Designing a minibinder for an acyl carrier protein

Our target is an acyl carrier protein from Sphingomonadaceae, with this sequence: MEQSRAAILETIQGIVESVLGVPGVAMTEDTTAQDVDGWDSLTHVQIIVAIEQHYNIRFSFSEVAQLENAGSLIDAVLRHTGG

The binder starts as: SLNESEEELVLMYAIVYVDKNGNQQVDVIPPEDVEELEGDEEVSKEEFKKYVGDSIKFIDKNGNILEVDMEDVISIRPMMMSPFDVKKYLKKLQ

Backbone model:
């Protein structure tokens, strides 16, 4: 089954909330790590790994380095889940 | 851009693991604690064990040694950190 961008965004939002310990993070595809309190270099790795575990996928170092916002993260998920 | 600083980024290794309470944690070690590893992708546990052995030792916030079995490690991956973040995290290791 194909994942919609909205469904992936909702999943990413839930993971971000869980890793950072904050409820109600309102994310859009334009949201960057700088927009979210507590999203730093270390928690970025935690969020990436949690996403990988959720979808049973692995991002390359290059893919992670090229992430700009939630939209590019959705793009990366879709590349690995058959989108 | 997520990172506007043009400062020299420092290579670190992020270790994602499960602690004794079953919670996922992440800590970093500098590359000088291991020899330079090949590639810029996720590092296998087998390759990493050549440098650290069957466990990894971290210094917690209280200065105590925390030892993590490689069995509990989920992922080992390189990351680039700003000098500010390195100083922030490594002062806990001194």
């Amino acid at each position: 089954m194909e994942q919609s961008r909205a469904a992936i965004l909702e999943t990413i939002q839930g993971i971000v909330e869980s890793v950072l310990g904050v409820p109600g993070v309102a994310m859009t595809e334009d949201t960057t790590a700088q927009d979210v309190d507590g999203w730093d270099s270390l928690t970025h790795v935690q969020i990436i790994v949690a996403i990988e575990q959720h979808y049973n996928i692995r991002f390359s170092f290059s893919e992670v380095a090229q992430l700009e916002n939630a939209g590019s993260l959705i793009d990366a998920v879709l590349r690995h889940t058959g989108g | 851009s997520l990172n506007e600083s043009e400062e020299e980024l420092v290579l670190m290794y992020a270790i994602v693991y499960v602690d004794k309470n079953g919670n996922q944690q992440v800590d970093v070690i500098p590359p000088e604690d291991v020899e330079e590893l090949e590639g810029d992708e996720e590092v296998s546990k087998e390759e990493f064990k050549k440098y650290v052995g069957d466990s990894i030792k971290f210094i917690d916030k209280n200065g105590n040694i925390l030892e993590v079995d490689m069995e509990d490690v989920i992922s080992i991956r390189p990351m680039m950190m700003s000098p500010f973040d390195v100083k922030k995290y490594l002062k806990k290791l001194q």

None of these binders has been made or tested, so every structure and outcome is computed rather than measured.

L2->G + V16->Y, applied to the starting binder, yields a looser predicted binder. Binder L2 has no stable contact, while V16, on the first strand, rests against target V49. Tyrosine may be too bulky there, but the variant cannot be placed reliably on the target. The start remains our baseline, the design we build on.

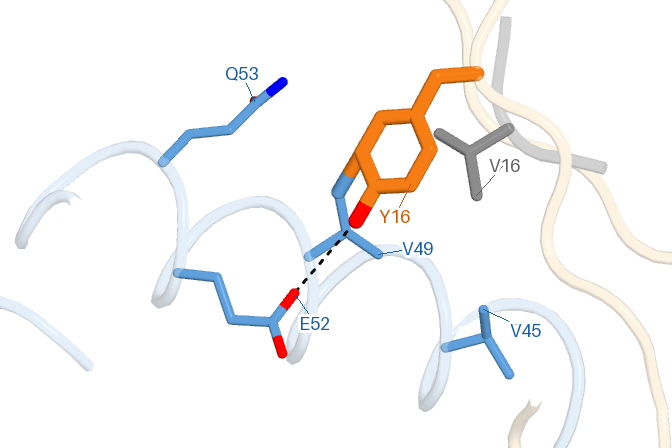
Binder V16->Y near target V45, V49, E52 and Q53, with the old side chain gray, the new one orange and the target blue. The close-ups each come from a single predicted structure, whose polar contacts are dashed; the text goes by what most predictions agree on, which may be fewer bonds.

The predicted effect of L2->K + V28->I + R77->I, judged against the baseline, is weaker binding. No clear binding mode emerges. One plausible cost is the salt bridge from binder R77 to target E52, which isoleucine cannot make.

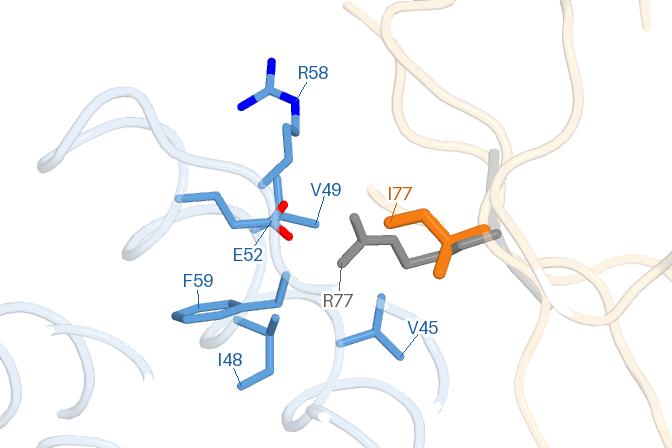
Binder R77->I near target V49, E52, R58 and F59.

V26->L + P78->W, compared with the baseline, is predicted to reduce affinity. Binder V26 lies against target L42 and Q46, and binder P78 against target F61. Larger side chains may crowd these contacts, though the new arrangement is uncertain.

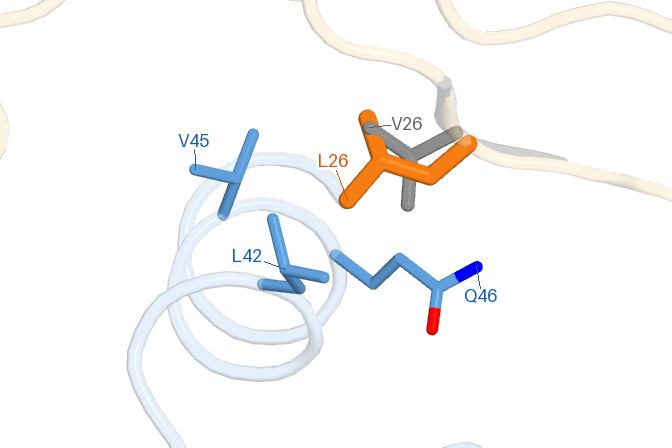
Binder V26->L near target L42, V45 and Q46.

Relative to the baseline, E4->F + Q24->L + D40->Y + E42->D is expected to bind better. Two previously unengaged binder loop positions join in: F4 touches target S41, and D42 forms a salt bridge with target R58. Binder L24 settles against target Q53, which glutamine only grazed, and binder Y40 keeps the contact with target F61, where an aromatic ring may suit better than a charge. We cannot divide the credit, and all four mutations carry forward.

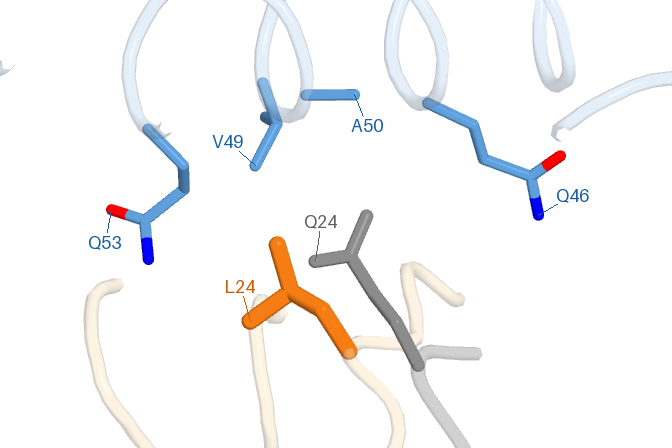
Binder Q24->L near target Q46, V49, A50 and Q53.

Were the binder to take on F4->Y + L24->Y, the predicted result would be weaker binding. Binder Y24 still meets target Q53, and binder R77 gains packing against target R58, but position 4 lets go of target S41. Either tyrosine could be responsible, and we keep neither.

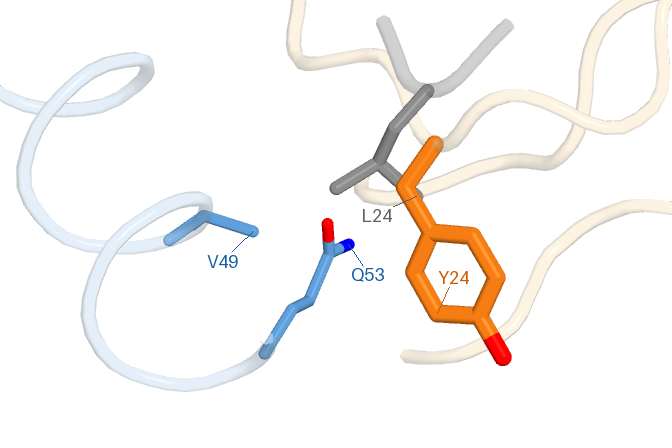
Binder L24->Y near target V49 and Q53.

V16->T + M79->E + K88->R, applied to the baseline, yields a looser binder in the prediction. Binder V16 and M79 cover target V49 and V45, and binder K88 pairs with target D40. The variant has no dependable placement, but polar groups plausibly make poor partners for those valines.

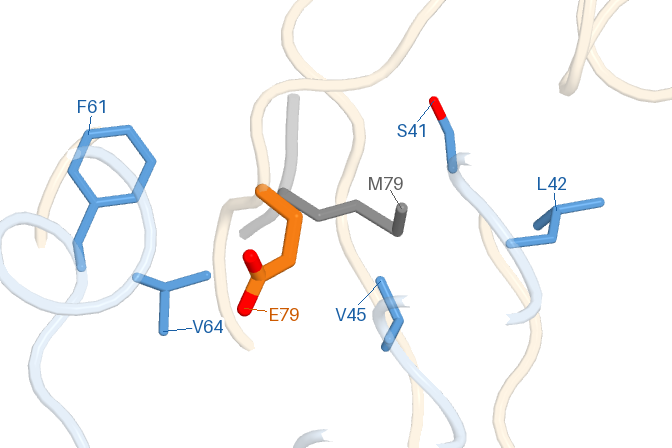
Binder M79->E near target S41, L42, V45 and F61.

The computed effect of N3->Y + A14->V + L24->A is a reduction in binding. Binder N3 has no lasting contact, binder A14 just brushes target V45, and binder L24 leans on target Q53. Shortening that leucine may give up useful packing, although the modelled complex is too uncertain to say.

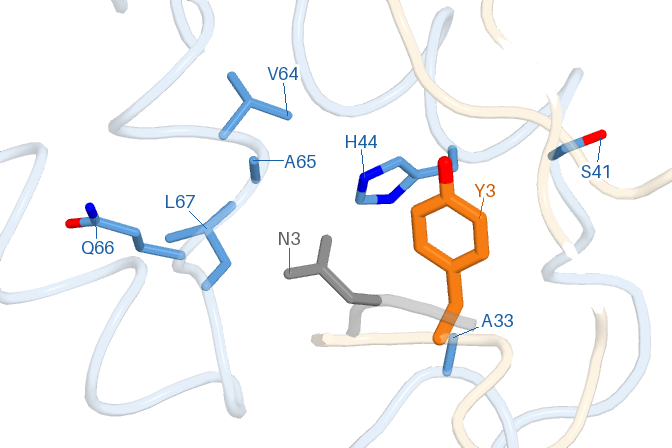
Binder N3->Y near target A33, S41, H44 and L67.

R77->E + D85->E is predicted to reduce affinity sharply. In the baseline, binder R77 pairs with target E52 and hydrogen-bonds to the target's F59 backbone, while binder D85 hydrogen-bonds to both the backbone and side chain of target S41. Without a trustworthy new structure, we can only infer that the reversed charge repels E52, and that a longer acid at 85 may overshoot its partner.

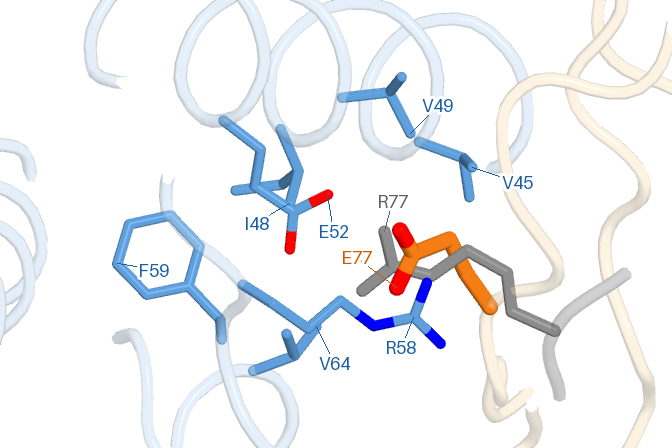
Binder R77->E near target E52, R58 and F59.

Relative to the baseline, L2->I + L24->P + D85->E + Y89->G is expected to bind worse. By now, binder L2 sits against target A33, H44, L67 and E68. Binder Y89 hydrogen-bonds to target D40 and covers target L42, using a side chain that glycine lacks. Proline may also disturb the second strand. With the new geometry unresolved, any of the four could contribute.

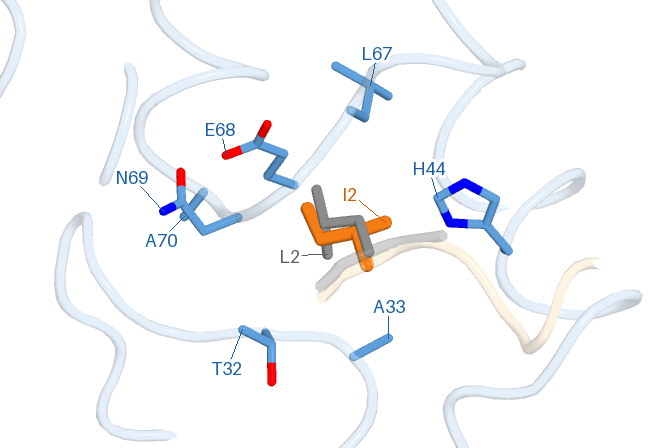
Binder L2->I near target A33, H44, L67 and E68.

Were the binder to take on L2->F + N3->L + V28->I, predicted binding would improve. Binder F2 keeps leucine's partners, adds target T32, W39, N69 and L73, and forms backbone hydrogen bonds with target A33 and L67. The ring appears to fill this pocket more completely. Binder L3 newly meets target S41 and H44, while position 28 still only skims target L42. No mutation is isolated here, and all three enter the baseline.

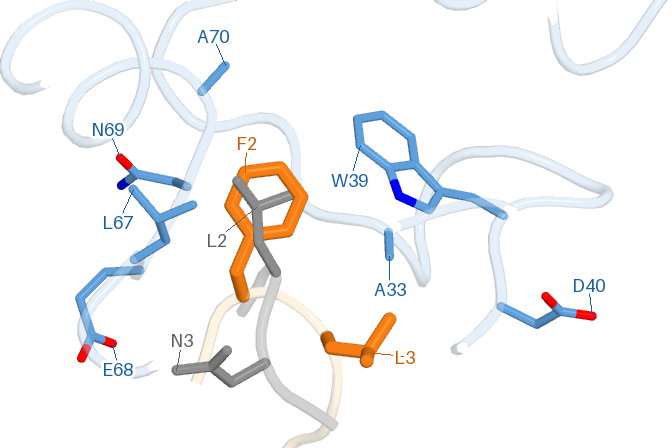
Binder L2->F + N3->L near target A33, W39, D40, L67 and N69.

E71->K, applied to this binder, yields a tighter predicted complex. Neither side chain at this loop position holds a target contact. Elsewhere, binder V26 gains a backbone hydrogen bond to target Q46 and packing against target V49. Less negative charge might suit this acidic target, but that is an inference. We keep K71.

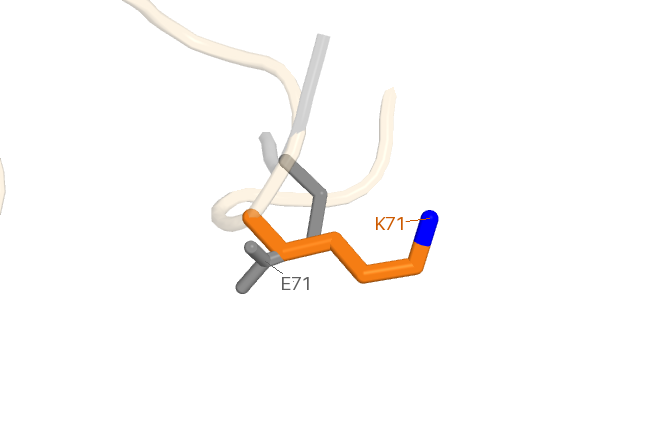
Binder E71->K, with no target residue close enough to draw.

The predicted effect of F2->Y + V26->Y + M80->Q is a large reduction in binding. All three alter binder contacts: F2 in its pocket, V26 against target Q46 and V49, and M80 against target F61. Extra bulk or polarity may spoil these fits, but there is no reliable complex to inspect.

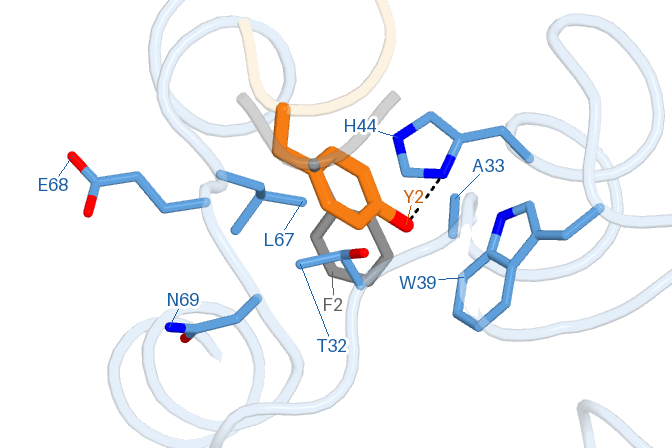
Binder F2->Y near target A33, W39, H44 and L67.

F4->L, compared with the baseline, is predicted to leave affinity about the same. Binder F4 now only grazes target Q34 and S41. Leucine rests against Q34, and binder L11 picks up target F61, without a clear benefit. The ring at position 4 seems dispensable, though the baseline retains it.

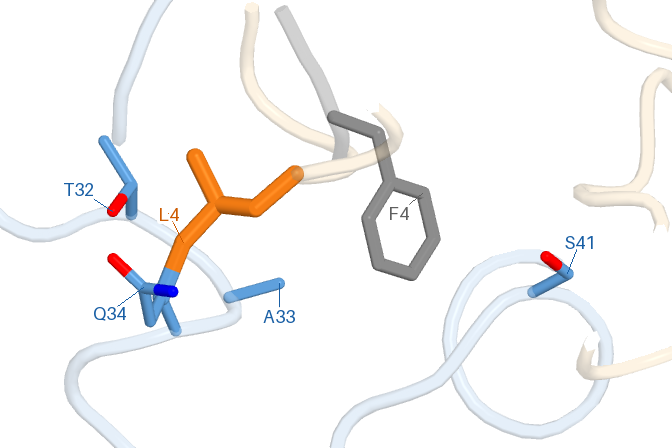
Binder F4->L near target T32, A33, Q34 and S41.

Relative to the baseline, M81->E is expected to bind worse. It trades packing on target S41 for a hydrogen bond, and binder L3 gains contact with target D40. However, binder S82 loses its backbone hydrogen bond to S41, and binder D85 moves off D40. Another acid may unsettle this already acidic corner, so a new hydrogen bond need not be a net gain.

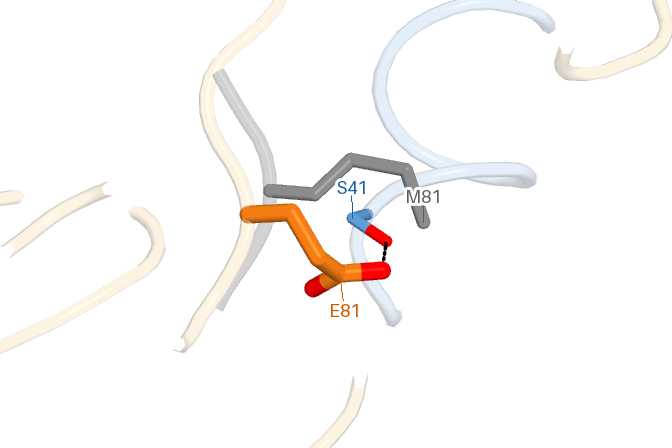
Binder M81->E near target S41.

Were the binder to take on S75->D + F84->A, the result would be an improvement in predicted binding. Where serine had no stable partner, binder D75 forms a salt bridge with target R58. Position 84 stays off the target, while binder L3 and E41 gain packing against target D40 and F61, respectively. The charge pair is a plausible cause, though not an isolated one, and both mutations carry forward.

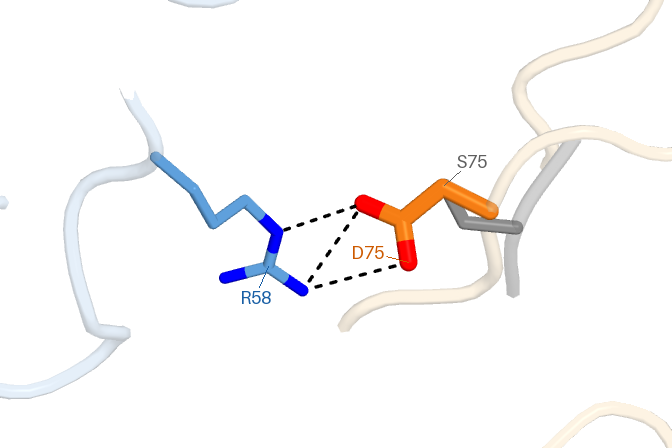
Binder S75->D near target R58.

I56->V, applied to the baseline, yields a binder predicted to hold more tightly. Neither residue at this third-strand position makes lasting contact with the target, so the contacts do not explain the gain. We keep V56.

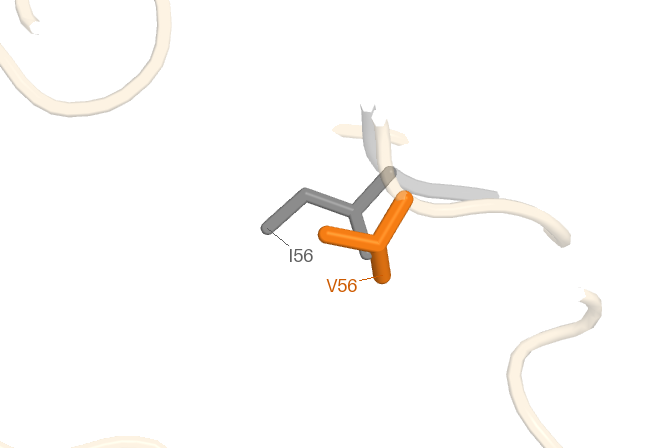
Binder I56->V, with no target residue close enough to draw.

That gives our best design, with a confidently modelled interface and far better predicted binding than the start: SFLFSEEELVLMYAIVYVDKNGNLQVDIIPPEDVEELEGYEDVSKEEFKKYVGDSVKFIDKNGNILEVDMKDVIDIRPMMMSPADVKKYLKKLQ

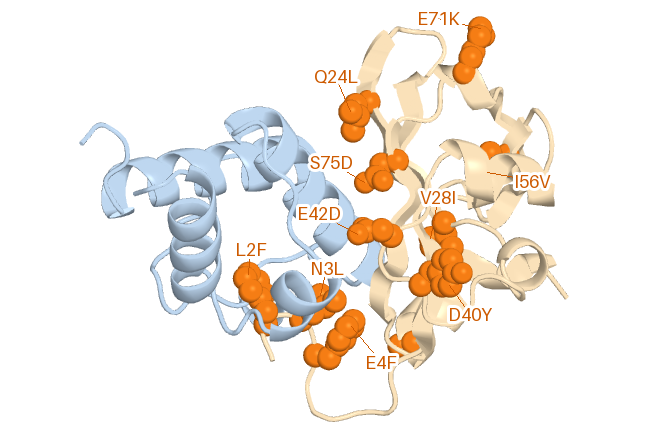
The final complex, with the target pale blue, the binder pale orange and side chains that differ from the start as orange spheres.

So what does this target want? The predictions favor phenylalanine at binder position 2, in the pocket around target W39, H44 and L67, with leucine beside it at 3. They favor nonpolar binder residues V16, L24, V26, I28 and M79 along the target helix from L42 to Q53, and binder P78 and M80 against target F61.

Around that packing, they favor arginine at binder position 77 for target E52, and aspartates at 42 and 75 for target R58. Target D40 and S41 are best served by the binder's nonpolar M81, hydrogen-bonding S82, D85 and Y89, and positive K88.

They disfavor glutamate at binder position 81. With less certainty, because these mutations come in combinations, they also argue against tyrosine at 2, extra bulk at 16, 26 or 78, polar replacements at 16, 79 or 80, lengthening D85, and giving up R77.